User: The site on this target, a lipase/acylhydrolase from Lactococcus fujiensis, poses a mixed problem. Greasy side chains line its strands, while charged and polar residues crowd the helices and loops around them. A binder has to bury oil in the middle and still satisfy charge at the rim. The binder here is a 71-residue minibinder that lays a strand against the target's strands and two helices over the rim.

Target sequence: MGRPATQILRKKLEANARKRGIELEINLQGVNGDTTTHAMKRLPQIVRKKADFVFIFFGANDASRYFSVTESEYAKNLSVMIEQLDENKVILISPPYHNDTLDINNRSNTLICRYRATMKKVGQLYDKNVIDLYGAMIASQNPNQYLQDDGLHFSARGYDLLSELMLERIMN
Starting binder sequence: DLLERAYEILRGAGVEVKPSDYKDLAGIAAALNRLDAAGLPEAYDRLDEVYDRMSDEQTDDPNVILLRRRR

Folding the sequences together gives this model.
């Protein structure tokens, strides 16, 4: 039967790391539809978990018209996460490209790019590594190859790209 | 099932339990904060394990990914 999308990411990370002689312990702390504001309420439990690297992957839900976390609030929330996770190597992941011709009423790629730019500013301010996932996706002739037919959820190729970018950050 | 296990952990800890405390990941996260504030670390650890399993099994949005290199 179908597996949750986060299990696809786990398997690709494990396989990719194994090719490089690395054994990873992977702990996925996702909640469907969460914004950075929602995550602030569960941040204390995340901080208590031991990890070498913490990847923070928010922005698409924050920009969504349903939640409308402002860019200023998004930046503040990311900053608090970085400060609270001070003992870990934090890497920020930009919100991804999506096919916004299919998601007419929720958010545009133009709006997503404002949150992408805000994330990069926060990363620069705290001297943290970032993954410009949006940029990596649009570097392809066909960025929709990284998406399922709904134009939003990642395809297998999308998770290949994400896992490769994540592993590049932990190898250095 | 993981929801029943969450209920049993909360009830066994002696805290007041409402359905909103264990019906989804958001409820369980709030319950974890209550267990921490109440100084109940054993119940906290058990419920946190349930949370991790639920998130890992049911979630499509990765949000936060924690990696640890072995050795």
């Amino acid at each position: 039967m179908g597996r949750p999308a986060t299990q696809i990411l786990r398997k690709k990370l494990e396989a990719n790391a194994r090719k490089r002689g690395i054994e990873l312990e992977i702990n996925l702390q996702g909640v469907n539809g969460d914004t950075t504001t929602h995550a602030m309420k569960r941040l204390p439990q995340i901080v208590r978990k031991k990890a070498d690297f913490v990847f923070i992957f928010f922005g698409a839900n924050d920009a969504s018209r349903y939640f409308s976390v402002t860019e200023s609030e998004y930046a503040k929330n990311l900053s608090v996460m970085i400060e609270q996770l001070d003992e870990n190597k934090v890497i920020l992941i930009s919100p991804p490209y999506h096919n916004d011709t299919l998601d007419i009423n929720n958010r545009s790629n133009t709006l997503i790019c404002r949150y992408r730019a805000t994330m990069k500013k926060v990363g620069q301010l705290y001297d943290k590594n970032v993954i410009d996932l949006y940029g990596a996706m649009i570097a392809s002739q066909n960025p929709n190859q990284y998406l399922q037919d709904d134009g939003l959820h990642f395809s297998a190729r999308g998770y290949d790209l994400l896992s490769e970018l994540m592993l590049e950050r932990i190898m250095n | 099932d993981l929801l029943e296990r969450a209920y049993e952990i909360l009830r066994g800890a002696g805290v007041e339990v409402k359905p909103s405390d264990y019906k989804d990941l958001a409820g369980i996260a709030a319950a974890l904060n209550r267990l921490d504030a109440a100084g109940l670390p054993e119940a906290y650890d058990r419920l946190d394990e349930v949370y991790d399993r639920m998130s890992d099994e049911q979630t499509d949005d990765p949000n936060v990914i924690l990696l640890r290199r072995r050795r």

Advisor: One caution first: the structures and the effects of the edits are all computed from models of the interface, and none of them is measured. Each variant is compared with the best design so far, which at the outset is the starting design.

User: Then I'd take the binder's helix 4 first. Asp56 makes a salt bridge with the target's Arg10, and its backbone hydrogen-bonds to Gln7. Does D56E make the binder stick better to the target?

Advisor: No, predicted binding stays roughly where it was, so Asp56 stays. Glu56 keeps the salt bridge with Arg10 and packs against Leu28, but the bond to Gln7 goes. The likely reason is that both side chains carry the same negative charge.

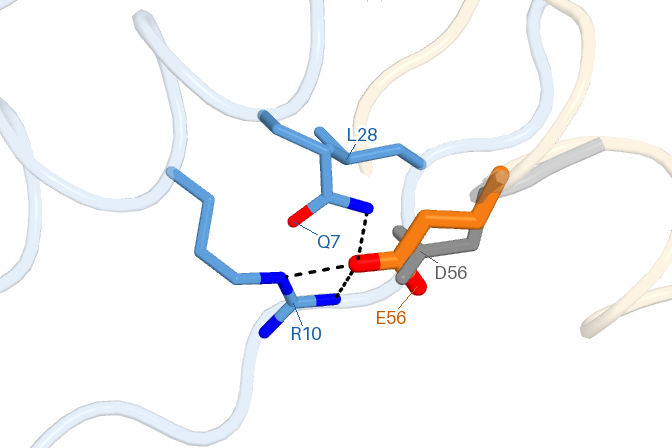
Close-up of D56E with target residues Gln7, Arg10 and Leu28; the old side chain is gray, the new one orange and the target blue. Only one of the repeated predictions is pictured each time, with dashes for its possible hydrogen bonds; only those that persist from model to model count as bonds in the text.

User: Asn63 sits in the binder's loop just before the strand. It packs on the target's Gly30 and Phe58, its side chain hydrogen-bonds to Arg42 and to the backbone of Val31, and its backbone pairs with that of Phe57. Is the N63W variant predicted to be the better binder here?

Advisor: No, it is predicted worse, and Asn63 is kept. The model finds no settled placement for Trp63. Probably a large, mostly greasy ring system can't stand in for a compact polar side chain here.

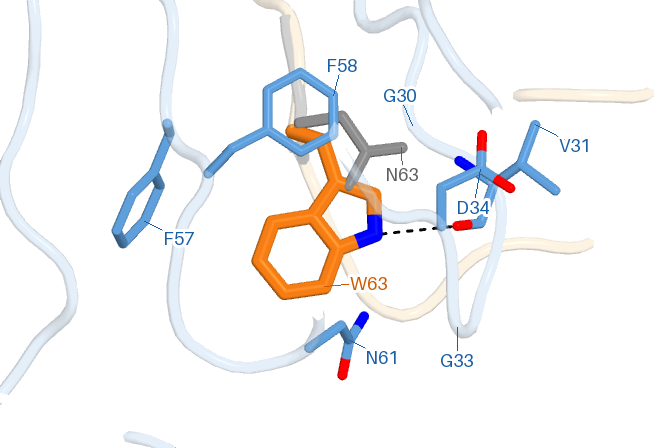
Close-up of N63W beside target residues Gly30, Val31, Phe57 and Phe58.

User: On helix 3, the binder's Asn33 hydrogen-bonds through its side chain to the backbone of the target's Lys41. Predict the consequence of N33E for target engagement.

Advisor: Probably no change in engagement, so the edit isn't carried forward. Glu33 has only a faint contact with Lys41, while the binder's Asp48 gains a hydrogen bond to Gln45. That gain may offset the lost bond, though the contacts don't prove it.

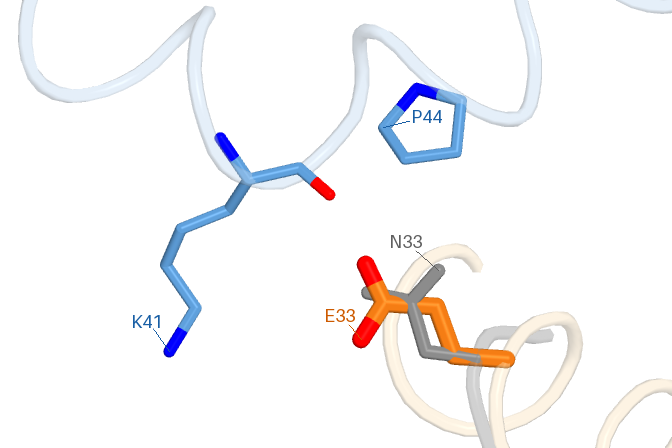
Close-up of N33E with target residues Lys41 and Pro44.

User: Now the binder's strand. Leu67 packs on the target's Ile26, Phe55 and Ile170, and its backbone pairs with Asp52 and Phe53. I only have budget for variants that improve binding. Does L67E qualify?

Advisor: It doesn't; predicted binding drops by a large margin, and Leu67 stays. Glu67 has no reliable position in the model. The likely cause is a negative charge placed among greasy side chains, where nothing repays the cost of burying it.

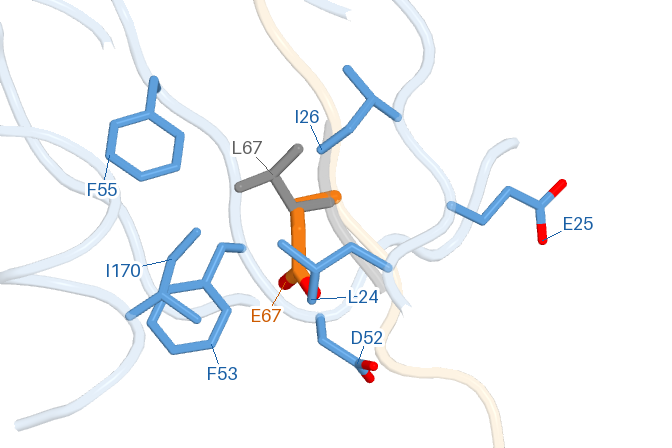
Close-up of L67E with target residues Ile26, Phe53, Phe55 and Ile170.

User: Next, three edits at once: D48F, N63A and R70Y. In the binder, Asp48 forms a salt bridge with the target's Lys49, Asn63 has the contacts already described, and Arg70 pairs with Glu23 through its backbone, packs on it, and forms a salt bridge with Glu25. Does this set make the binder stick better?

Advisor: No, it makes predicted binding worse, and none of the three is kept. No new side chain is placed with confidence. Phe48 and Tyr70 can't form the salt bridges of the residues they replace, which may contribute, but the three came together and the loss can't be divided among them.

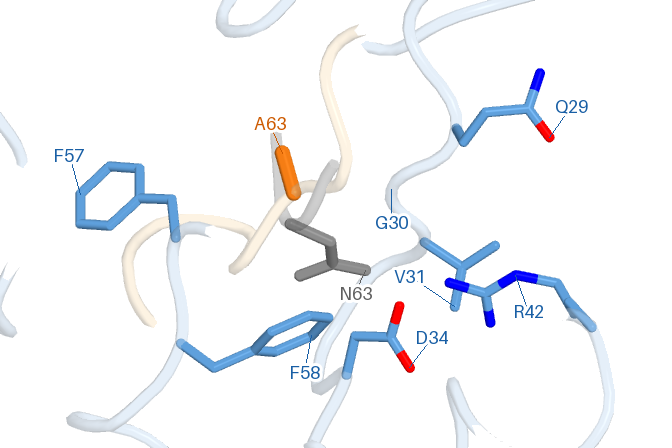
Close-up of N63A, one of the three edits, with target residues Val31, Arg42, Phe57 and Phe58.

User: Another group: D52T, D56Y and N63I. The binder's Asp52 hydrogen-bonds to the target's Gln29 and forms a salt bridge with Lys49; Asp56 and Asn63 are as before. Is this variant predicted to be the better binder?

Advisor: No, it is predicted far worse, and the best design so far is unchanged. Again the model can't place any of the new side chains reliably. The set removes two negative charges that face Lys49 and Arg10, a plausible part of the loss, but no single edit can be blamed.

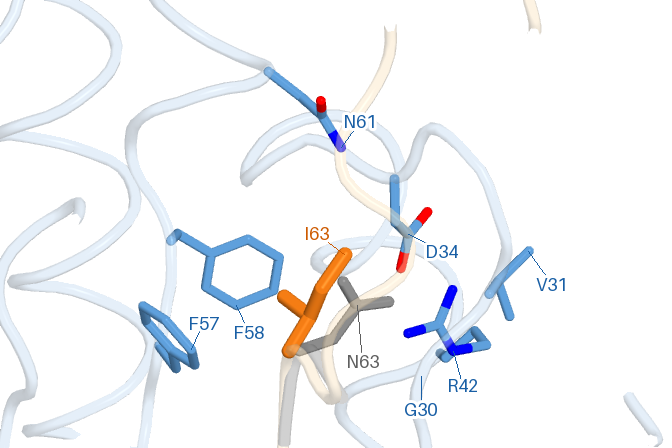
Close-up of N63I, one of the three edits, with target residues Val31, Arg42, Phe57 and Phe58.

User: Back to the strand. The binder's Ile65 packs on the target's Leu28, Phe55 and Met166, and its backbone pairs with Phe55. Predict the consequence of I65Y for target engagement.

Advisor: Probably much weaker engagement, so Ile65 remains. Tyr65 has no dependable placement. Tyrosine is larger than isoleucine and brings a polar hydroxyl, and this greasy spot probably suits neither.

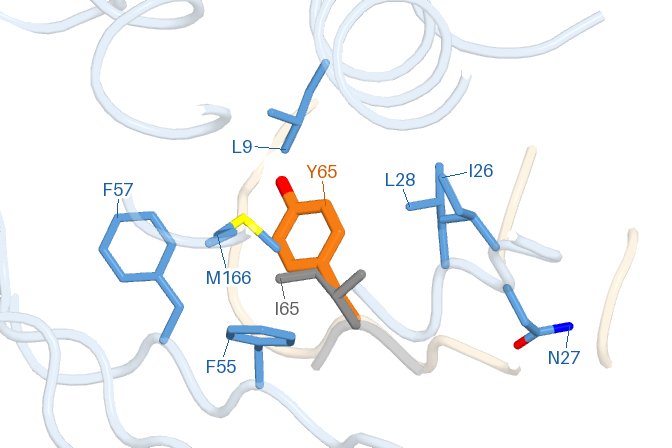
Close-up of I65Y with target residues Leu28, Phe55 and Met166.

User: On helix 3, the binder's Ala29 makes only glancing contact with the target's Arg42 and Gln45. Does A29S qualify as an improvement?

Advisor: It qualifies; predicted binding goes up, and Ser29 joins the best design so far. Ser29 hydrogen-bonds to Gln45, which alanine's side chain can't do, and that is the likely reason. The gain comes despite two losses nearby: the binder's Leu25 no longer packs on Val31, and Asn33 lets go of Lys41.

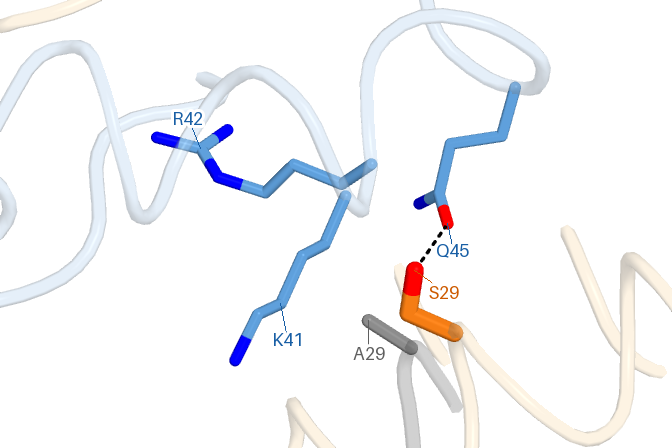
Close-up of A29S with target residues Arg42 and Gln45.

User: With Ser29 in place, look near the end of the strand. The binder's Arg69 packs on the target's Ile22 and Phe53, its backbone bonds to Asp52, and its side chain reaches the backbone of Ile170. Does R69I improve binding?

Advisor: No, predicted binding is about the same, and Arg69 stays for now. Ile69 keeps the packing and the bond to Asp52 but loses Ile170, and the neighbouring Arg70 loses its salt bridge with Glu25. A greasy side chain probably suits Ile22 and Phe53 well enough to make up for those polar losses.

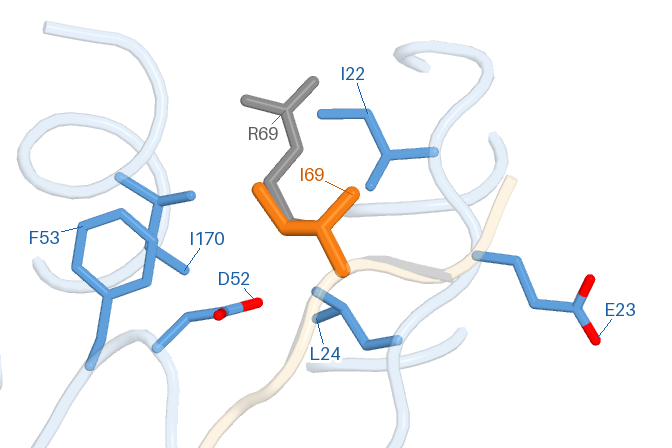
Close-up of R69I with target residues Ile22, Asp52, Phe53 and Ile170.

User: Now R69I returns alongside S20E and D48S. The binder's Ser20, on helix 2, has no steady contact with the target; Asp48 holds its salt bridge with Lys49, and Arg69 is as you just described. Is this variant the better binder?

Advisor: Yes, it is predicted better, and all three edits are carried forward. Ser48 swaps the salt bridge for a hydrogen bond to Lys49, Ile69 still packs on Phe53, and Glu20 still touches nothing steadily. Leu25 and Asn33 also recover their contacts with Val31 and Lys41. Since R69I alone was flat, the gain probably needs S20E, D48S or the combination, and the contacts don't show which.

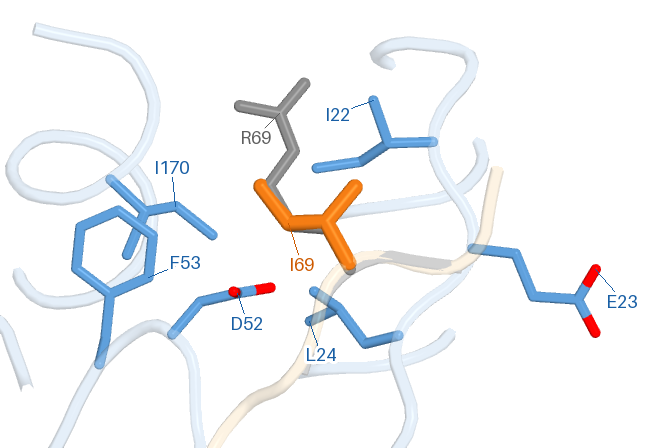
Close-up of R69I, one of the three edits, with target residues Ile22, Asp52, Phe53 and Ile170.

User: Asn63 again, with the same contacts as at the start: Gly30, Val31, Arg42, Phe57 and Phe58 on the target. Predict the consequence of N63K.

Advisor: Probably weaker engagement, so Asn63 stays. Lys63 packs on Asp34 and Phe58 and keeps the backbone pairing with Phe57, but loses Gly30, Val31 and Arg42. Placing a positive charge near Arg42 is a likely part of the problem.

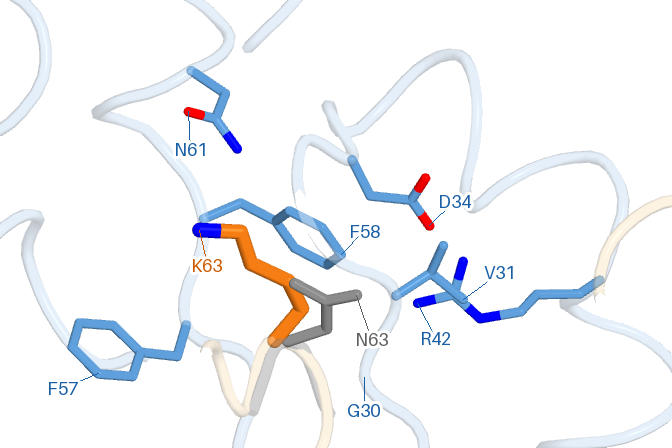
Close-up of N63K with target residues Val31, Asp34, Arg42 and Phe58.

User: On helix 4, the binder's Tyr51 now only grazes the target's Gln29, Val31, Arg42 and Gln45. Does Y51W earn a place in the budget?

Advisor: It does; predicted binding goes up by a large margin, and Trp51 enters the best design so far. It packs firmly on Gln29, Val31 and Arg42, and the binder's Tyr44 now also packs on Gln45. The likely reason is tryptophan's larger aromatic surface, which can cover both greasy and charged neighbours.

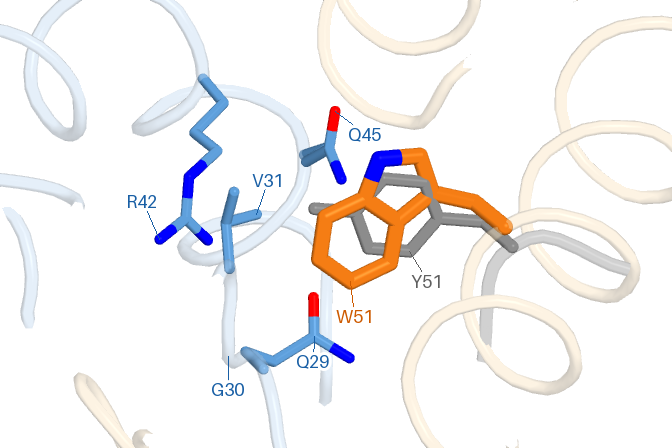
Close-up of Y51W with target residues Gln29, Val31, Arg42 and Gln45.

User: In the loop, the binder's Asp61 packs on the target's Asn32, bonds to it through its backbone, and hydrogen-bonds through its side chain to the backbone of Gly33. Does D61G make the binder stick better?

Advisor: No, it makes predicted binding far worse, and Asp61 is kept. Gly61 has only slight contact with Gly30 and Asn32. Glycine has no side chain to replace the lost bond to Gly33, which probably explains much of the drop. Nearby, the binder's Pro62 also loses its backbone pairing with Gly30.

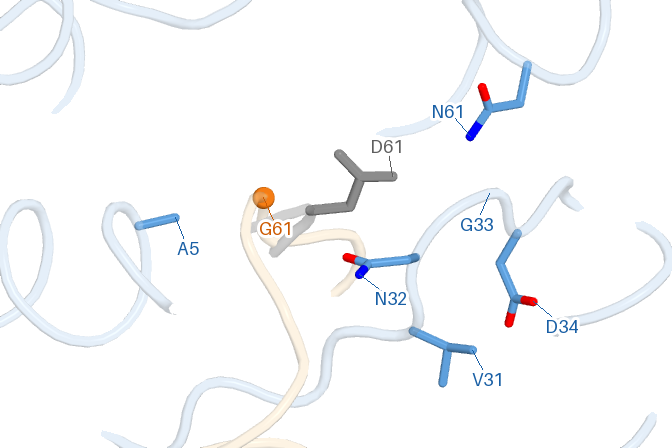
Close-up of D61G with target residues Asn32 and Gly33.

User: The binder's Tyr44, on helix 4, packs on the target's Gln45 and Arg48. Is the Y44T variant predicted to be the better binder?

Advisor: No, it is predicted comparable, so Tyr44 stays. Thr44 still packs on Arg48, and the binder's Trp51 picks up Gln45. That takeover probably softens the loss of the larger ring.

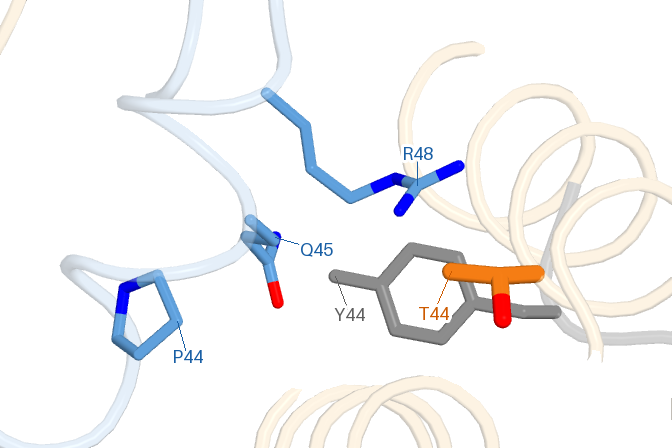
Close-up of Y44T with target residues Gln45 and Arg48.

User: One more set: D52N, D60E and N63Q. The binder's Asp52 hydrogen-bonds to the target's Asn27 and Gln29 and forms a salt bridge with Lys49. Asp60 packs on Ala5, with a backbone bond to Asn32, and Asn63 has its usual contacts. Predict the consequence for engagement.

Advisor: Probably far weaker engagement, and none of the three is adopted. Asn52 has no steady contact; being neutral, it can't form the salt bridge with Lys49. Glu60 gains a salt bridge with Arg3 and packs on Val31 and Asn32, while Gln63 keeps most of Asn63's contacts but not Arg42. The whole binder also shifts, and Ser29 and Leu32 lose Gln45. With three edits and a moved pose, the cause can't be pinned to one residue.

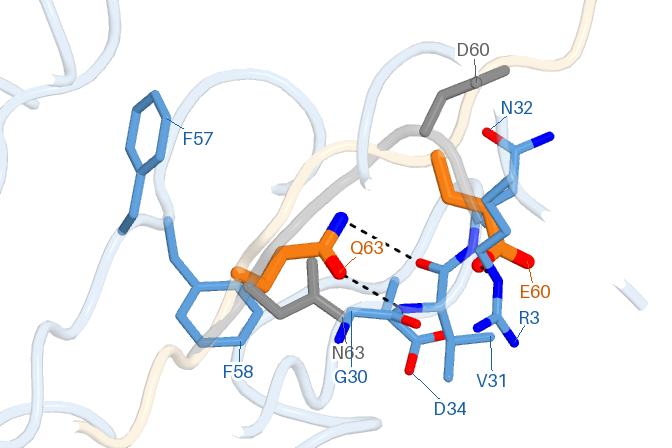
Close-up of N63Q and D60E, two of the three edits, with target residues Arg3, Gly30, Val31, Asn32 and Phe58.

User: So which design stands at the end?

Advisor: The one carrying S20E, A29S, D48S, Y51W and R69I, which is predicted to bind far better than the starting design.

Final binder sequence: DLLERAYEILRGAGVEVKPEDYKDLAGISAALNRLDAAGLPEAYDRLSEVWDRMSDEQTDDPNVILLRIRR

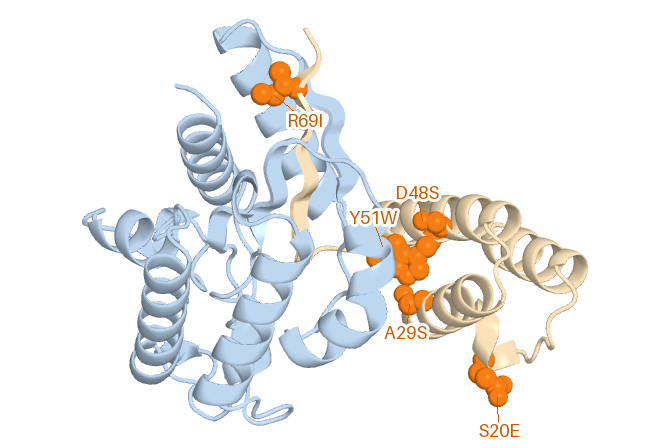
The whole final complex, target pale blue and binder pale orange, with the side chains that differ from the start shown as orange spheres.

User: What does this target want from a binder, then?

Advisor: The predictions favor a greasy strand at the core. Binder positions 65 and 67 face Leu28, Phe55, Ile26 and Ile170, and want aliphatic side chains; avoid a charge at 67 or a tyrosine at 65. Position 69 is more forgiving, taking arginine or isoleucine.

In the loop, keep Asp61 for Asn32 and Gly33, and Asn63 for its compact set of polar contacts. Tryptophan and lysine each fail at 63 on their own; alanine, isoleucine and glutamine appear only in losing groups, so the case against them is weaker.

On the helices, position 51 wants a broad aromatic, with tryptophan favored over tyrosine, and position 29 a small polar residue such as serine to meet Gln45. An acid at 56 suits Arg10, and aspartate or glutamate serves equally well. An acid at 52 seems to suit Lys49, but both replacements there came with other edits, so that lesson is tentative. So is serine at 48, which arrived in a winning group. Positions 33 and 44 tolerate the changes tried, which makes them poor places to look for large gains.